Client: This site is a helical surface where acidic, basic and greasy side chains lie close together. How does an antibody satisfy all of them? The target is an ECF-subfamily RNA polymerase sigma-70 factor from Flavobacteriaceae.

Target sequence: MESKVIDHLFRHHSGKMVSVLTRIFGLAHLEVIEDAVQDTFIQASISWRHKQPDNPEAWLTQAAKNRVLDIFRKLKS

Starting antibody Fv: VH: QVHLVQSGAEVKEPGSSVTVSCKASGGSFNRRGISWVRQAPGQGLEWMGGIYVRFGYTTSAQRFQGRVTFTADESTTTVYMDLSSLRSDDTAVYYCARVSGKRSPARPYSLVRVIESWGQGTLVTVSS VL: EIVMTQSPATLSLSSGERATLSCRASRSDDGSVAWYQQKPGQAPRLLIYDASKLATGFSARFAGSGSGTEFTLTISSLQSEDSAIYYCQQSRFLPPYTFGQGTKVEIK

Co-folded model of the target and the binder:
């Protein structure tokens, strides 16, 4: 169940997520953003096994944003 | 620019097990999907399974379930494939390869997954 | 689950001829296809991604097309360096990442 939903959202929504996050964090960080988006889809495939969030696309975008911020915190150390 | 270097060739007896290692350098190891693909002599590519290192998330093709295990050691940036109960038809070159995202400008901009950054391959020969 | 079927098994053609390789997916999902080239003794190389996008380092003589369950790789004018085995592969986010059985292209 989650596999088909995850594959669909990745194909049809991941590009928009990259675009949104690029506007927030800058084009210089495109590879980090793309990695964070992919990490987030793997996280979703684990977390959504029993129940999807009410707004999957918003969940994914917020989770990817949080992942980028977490990566930046680790780079500063 | 992940570089994958695999362990050397092995000769194994039927019924034994083999471990092939795949050491990654460059890029972030713990955010990488690594797939394993084998190729018997004169045969095609066969996807075996893989691991997404960050979450320890593993999958295997149905024909290998129960016989193959994928693990990762973050301290050495190495992934491992263990194949048990070897038979002569397990003789093959075993590749590790990175599953990566590629940008596709067609349609709304999209991100797609492909297998690239292949290791050099490891020949495992199961003697009869 | 998804089976990728390639045809023909072997293409034996003269230099300069056009090669057409087919790949059929057993199910029409939202997925796409990647194509790989493998020369003897080498690891495969990514050739085409997302059905039609040419990977860096390959000639525009290679073109991919198709959607749904039917995909095609075309080599417009075969060169000797194009002698290889070509594999299609289901392109999706989560595994499995199933390969077709391959089409061998031989230059006479």

Consultant: It must pair charges while burying nonpolar surface. Every structure and binding outcome here is computed, not measured. Numbering runs sequentially along each chain, and the baseline means the best design so far.

Client: Is light-chain R92G, in CDR-L3, worth pursuing for binding?

Consultant: No, it is predicted to bind far worse. The arginine packs against target D7, forms a salt bridge with it and hydrogen-bonds to target S3. Glycine can do none of this and may loosen the loop. No reliable pose emerges, so the cause is an inference.

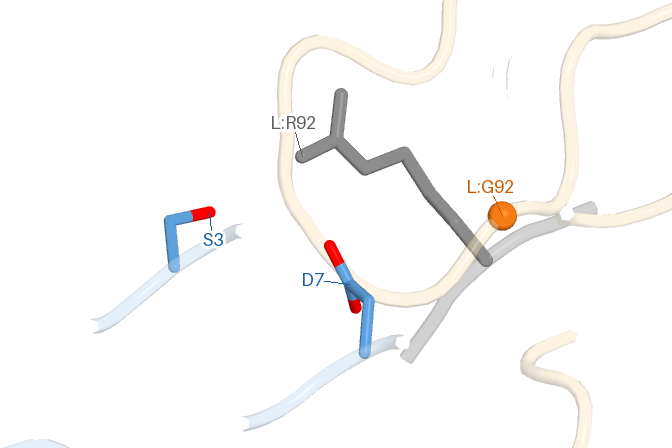
Light-chain R92G overlaid on the baseline pose near target S3 and D7, with the old side chain gray, the new one orange and target residues blue. Throughout, dashed lines are the polar contacts of just the one model drawn; the text goes by what most predictions agree on, which may be fewer bonds.

Client: Does heavy-chain L111F, in CDR-H3, retain less affinity than the baseline?

Consultant: No, predicted affinity is about the same. Leucine rests against target F10 and E34, and phenylalanine also reaches V37 and Q38. There seems to be room for a ring, but no reward, so leucine stays.

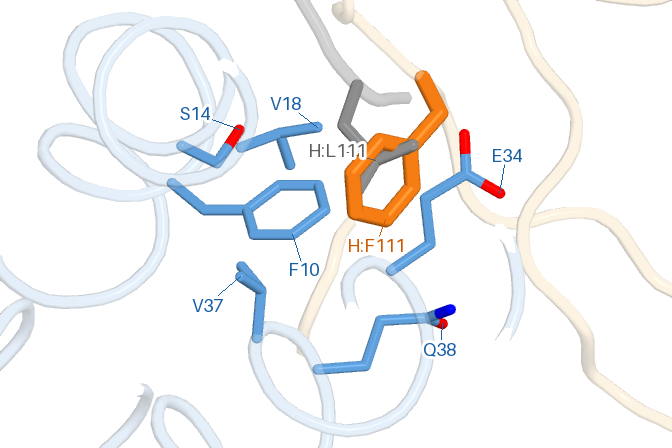
Heavy-chain L111F beside target F10, E34, V37 and Q38.

Client: Is heavy-chain L111T an improvement over the baseline?

Consultant: No, it is a large predicted step backward, with no dependable pose. Threonine is shorter and more polar, and probably cannot cover target F10 as leucine does.

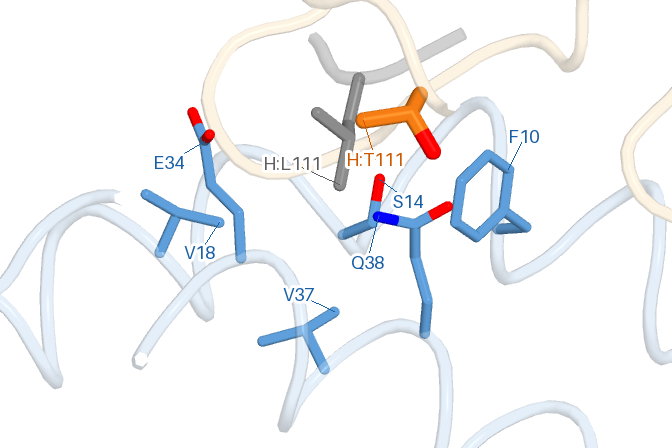
Heavy-chain L111T overlaid on the baseline pose near target F10 and E34.

Client: Does heavy-chain S110N, next door, improve complementarity?

Consultant: No, modelled binding worsens sharply. Serine only grazes target G15, and the variant's placement is uncertain. The larger asparagine might crowd the helix, but that faint contact does not explain the loss.

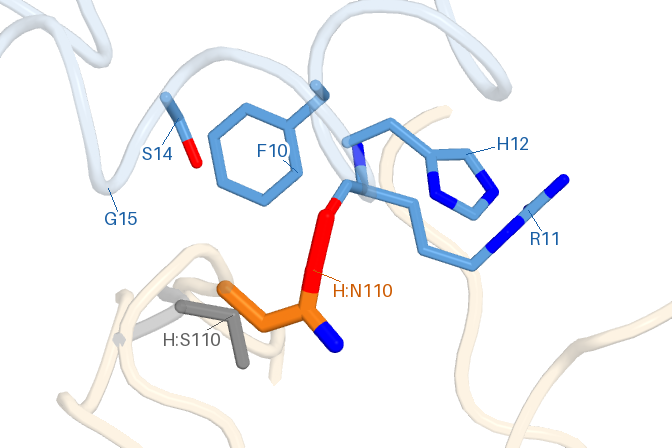
Heavy-chain S110N near target R11, S14 and G15.

Client: Is heavy-chain R32L + Y109F + I115L tolerated without loss of affinity?

Consultant: No, much predicted affinity is lost, and the pose becomes unreliable. In CDR-H1, leucine cannot keep the arginine's salt bridge to target D35. In CDR-H3, the tyrosine lies against target G15 and V18, and phenylalanine lacks its hydrogen-bonding hydroxyl for E34. The isoleucine has no steady contact. Any of these substitutions could contribute.

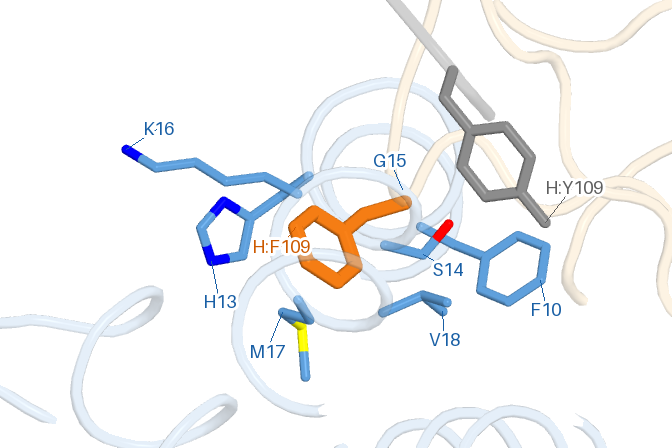
Heavy-chain Y109F overlaid on the baseline pose near target G15 and V18.

Client: Is heavy-chain L111G worth pursuing?

Consultant: No, computed binding is far worse, with no trustworthy pose. Glycine removes the side chain that meets target F10 and E34. Taken with threonine and phenylalanine, this suggests a need for hydrophobic bulk.

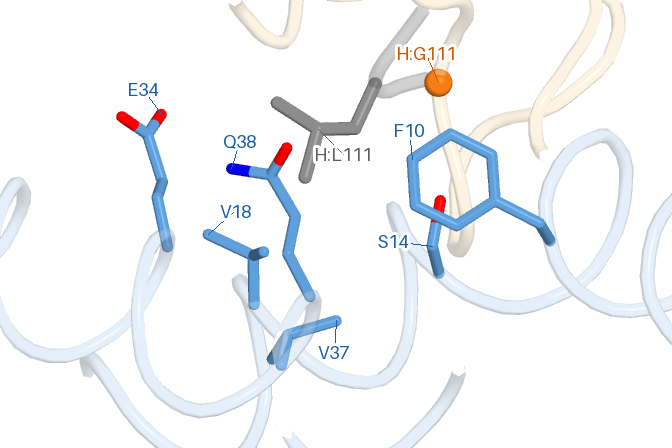
Heavy-chain L111G overlaid on the baseline pose near target F10 and E34.

Client: Does heavy-chain V112F + light-chain S32D + light-chain L94I retain less affinity?

Consultant: Yes, far less is predicted. The CDR-H3 valine brushes target F10 and R11, and the CDR-L1 serine brushes R11. The CDR-L3 leucine packs against target S3, I6 and S45, its backbone hydrogen-bonding to D7. Added bulk, charge or altered branching could each disturb the fit, and no convincing pose tells them apart.

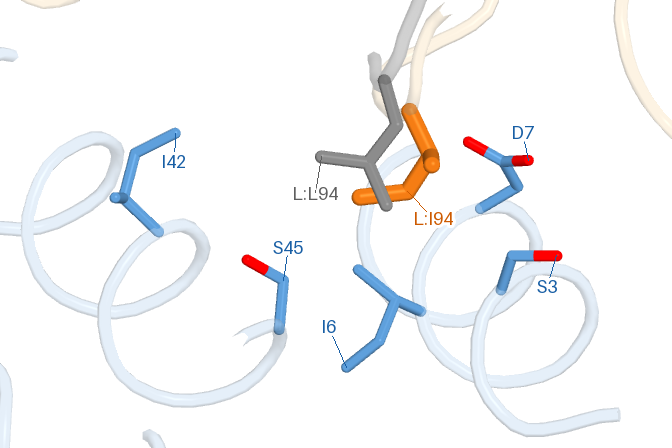
Light-chain L94I among target S3, I6, D7 and S45.

Client: Is heavy-chain R31E + heavy-chain R107W + light-chain S32R an improvement?

Consultant: No, the models show a big step backward and no settled pose. In CDR-H1, heavy-chain R31 pairs with target D35 and touches I71, so glutamate could turn attraction into repulsion. Light-chain R32 would bring positive charge near target R11, while heavy-chain R107, in CDR-H3, has no steady contact to lose. The blame cannot be divided.

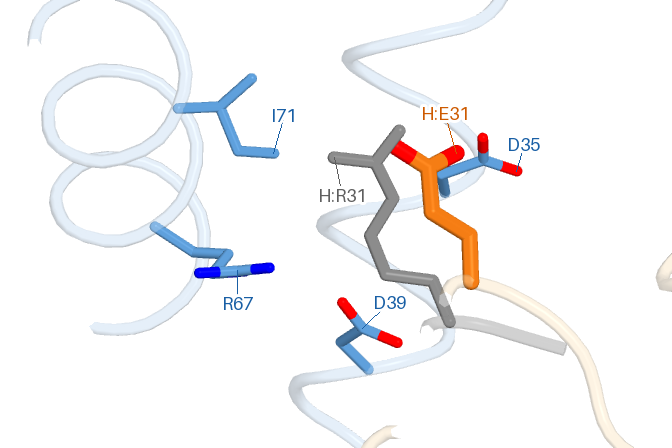
Heavy-chain R31E overlaid on the baseline pose near target D35, D39, R67 and I71.

Client: Does heavy-chain R31N + heavy-chain L111N + light-chain L94A improve complementarity?

Consultant: No, predicted binding worsens greatly, leaving the pose in doubt. The substitutions remove the charge facing target D35, put a polar amide by F10 and shorten the side chain against I6 and S45. Each is plausibly costly, though none is isolated.

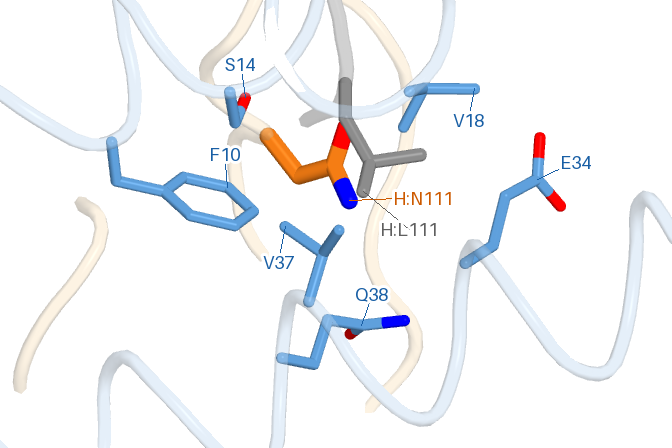
Heavy-chain L111N overlaid on the baseline pose near target F10 and E34.

Client: Is light-chain F93Y, in CDR-L3, tolerated?

Consultant: No, predicted affinity falls steeply, and the variant cannot be placed with confidence. Phenylalanine nestles among target I6, F10, Q38, F41 and I42. Tyrosine adds only a hydroxyl, but this mostly greasy pocket probably offers it too little room or no suitable partner.

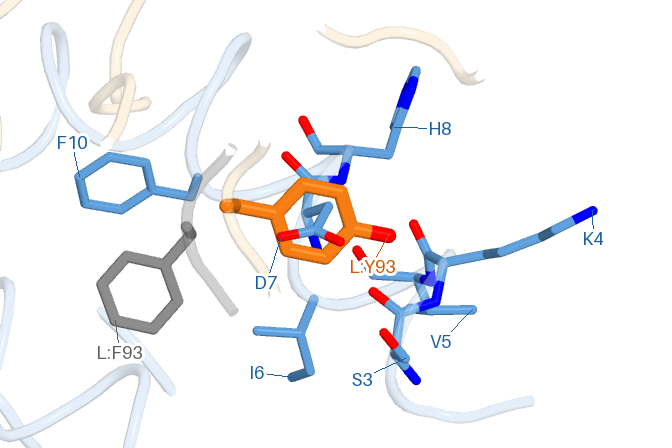
Light-chain F93Y overlaid on the baseline pose near target I6, D7 and F10.

Client: Is heavy-chain G101R + heavy-chain R113F + light-chain P95G worth pursuing?

Consultant: Yes, it is predicted to bind better, and all three substitutions enter the baseline. In CDR-H3, glycine offers only a backbone hydrogen bond to target Q38, whereas the new arginine bonds to Q38 and forms salt bridges with E34 and D35. The new phenylalanine keeps its predecessor's packing on target F10 and adds Q38. Light-chain position 95, in CDR-L3, makes no steady contact either way.

Elsewhere, heavy-chain R31 gains a salt bridge to target D39, while light-chain L94 loses some contacts. Positive charge by acids and a ring by a ring make chemical sense, but the credit belongs to the set.

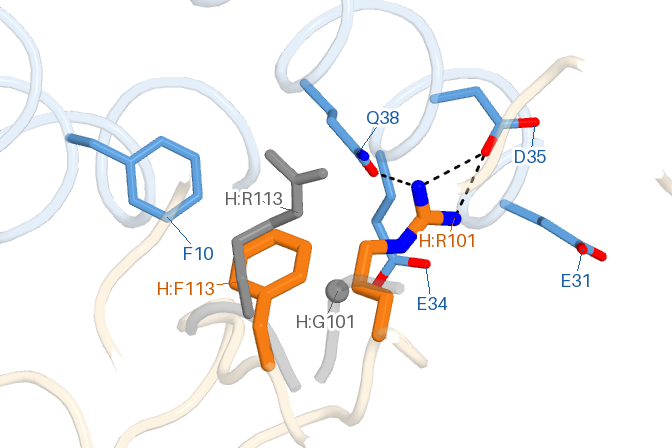
Heavy-chain G101R + R113F with target F10, E34, D35 and Q38.

Client: Does heavy-chain Y57K, in CDR-H2, retain less affinity than this baseline?

Consultant: No, it is predicted to hold more, and it is carried forward. Tyrosine packs against target I42, S45 and I46, and lysine keeps both isoleucines, presumably through its hydrocarbon stem. Light-chain D30 gains packing and a hydrogen bond with target H8, but light-chain R92 loses its salt bridge to D7, so that charge pair appears dispensable here. These shifts do not clearly explain the gain.

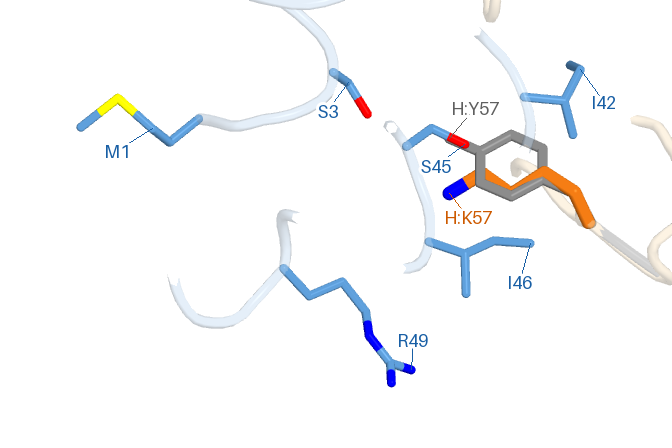
Heavy-chain Y57K near target I42, S45 and I46.

Client: Is heavy-chain R107K + heavy-chain Y109N + light-chain D29Y an improvement?

Consultant: No, it is a predicted step backward. Heavy-chain R107 now hydrogen-bonds to the backbone of target R11, where lysine merely packs. Asparagine keeps the tyrosine's contacts with target G15 and V18 but misses S19. In CDR-L1, light-chain Y29 loses the aspartate's backbone hydrogen bond to target H12. Heavy-chain R31 also loses its salt bridge to target D35. These losses may add up, despite light-chain R92 pairing with target D7 again.

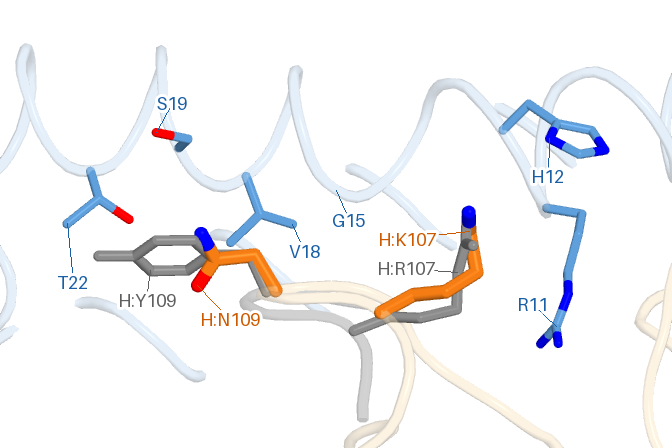
Heavy-chain Y109N + R107K near target R11, G15, V18 and S19.

Client: Does heavy-chain Y52I + heavy-chain F55L + light-chain G31K improve complementarity?

Consultant: No, modelled binding is much worse. In CDR-H2, the tyrosine hydrogen-bonds to target D39 and packs against Q38 and I42, while isoleucine only skims the latter two. Leucine keeps target D39 but loses the phenylalanine's contacts with I42 and I46. In CDR-L1, lysine gives up the glycine's backbone bond to target R11 and just brushes D7. Losing aromatic cover is a plausible cause, though not a separable one.

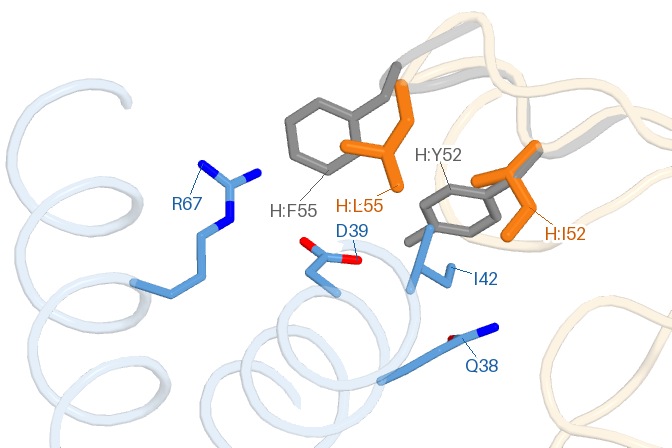
Heavy-chain F55L + Y52I near target Q38, D39 and I42, with the old binder laid onto the new pose.

Client: Is heavy-chain R54K, also in CDR-H2, tolerated?

Consultant: Yes, with predicted affinity about unchanged. Both side chains form a salt bridge with target D39 and sit near the like-charged R67, and lysine adds packing on D39. Either positive group seems adequate, and the baseline keeps arginine.

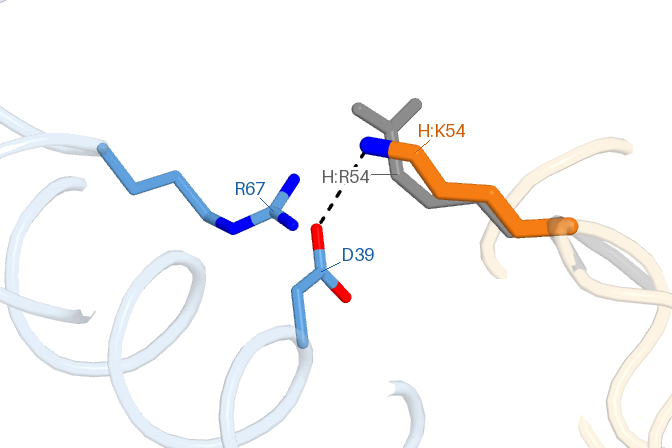
Heavy-chain R54K near target D39 and R67.

Client: Is heavy-chain R103V + heavy-chain P108N + light-chain G95R worth pursuing?

Consultant: No, it is expected to bind far worse. In CDR-H3, valine gives up the arginine's salt bridge to target E34 and its packing on L30. Asparagine, like the proline, hardly touches target G15, but may make the loop floppier. Light-chain R95 packs against target S3, K4 and D7 and pairs with D7, which glycine only grazes, yet it approaches the positive R11. The new contacts apparently cannot offset the combined costs.

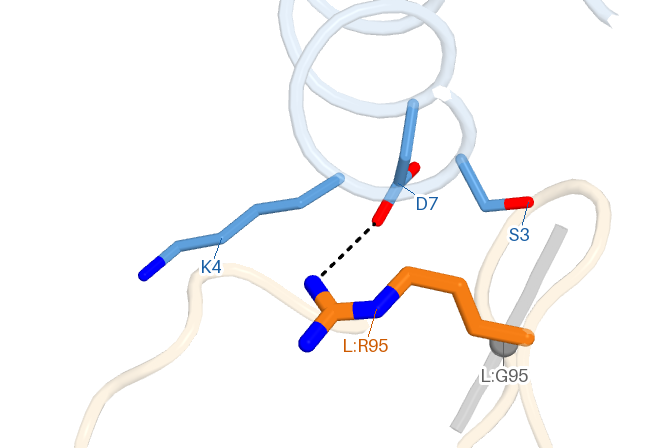
Light-chain G95R near target S3, K4 and D7.

Client: Which design comes out best overall?

Consultant: The one carrying heavy-chain Y57K + G101R + R113F and light-chain P95G. It has a confidently modelled interface and is predicted to bind far better than the start.

Its sequence: VH: QVHLVQSGAEVKEPGSSVTVSCKASGGSFNRRGISWVRQAPGQGLEWMGGIYVRFGKTTSAQRFQGRVTFTADESTTTVYMDLSSLRSDDTAVYYCARVSRKRSPARPYSLVFVIESWGQGTLVTVSS VL: EIVMTQSPATLSLSSGERATLSCRASRSDDGSVAWYQQKPGQAPRLLIYDASKLATGFSARFAGSGSGTEFTLTISSLQSEDSAIYYCQQSRFLGPYTFGQGTKVEIK

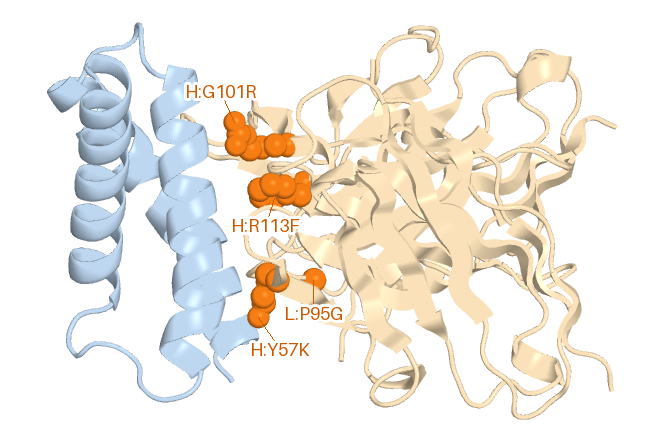
The whole final complex, with the target pale blue, the binder pale orange and side chains that differ from the start shown as orange spheres.

Client: What does this target want from a binder?

Consultant: The predictions favor positive side chains facing target E34, D35 and D39, supplied by heavy-chain R31, R101, R103 and either arginine or lysine at 54. Around target F10, they favor light-chain F93, leucine or phenylalanine at heavy-chain 111, and heavy-chain F113. Heavy-chain Y52, F55 and K57 cover the patch around target I42 and I46, while light-chain R92 and L94 meet target D7. Support for many of these comes only from combined substitutions.

The predictions disfavor a hydroxyl on light-chain F93, glycine at light-chain 92, asparagine at heavy-chain 110, and small or polar residues at heavy-chain 111. More tentatively, they argue against stripping positive charge from beside the acidic patch or removing the remaining CDR-H2 rings.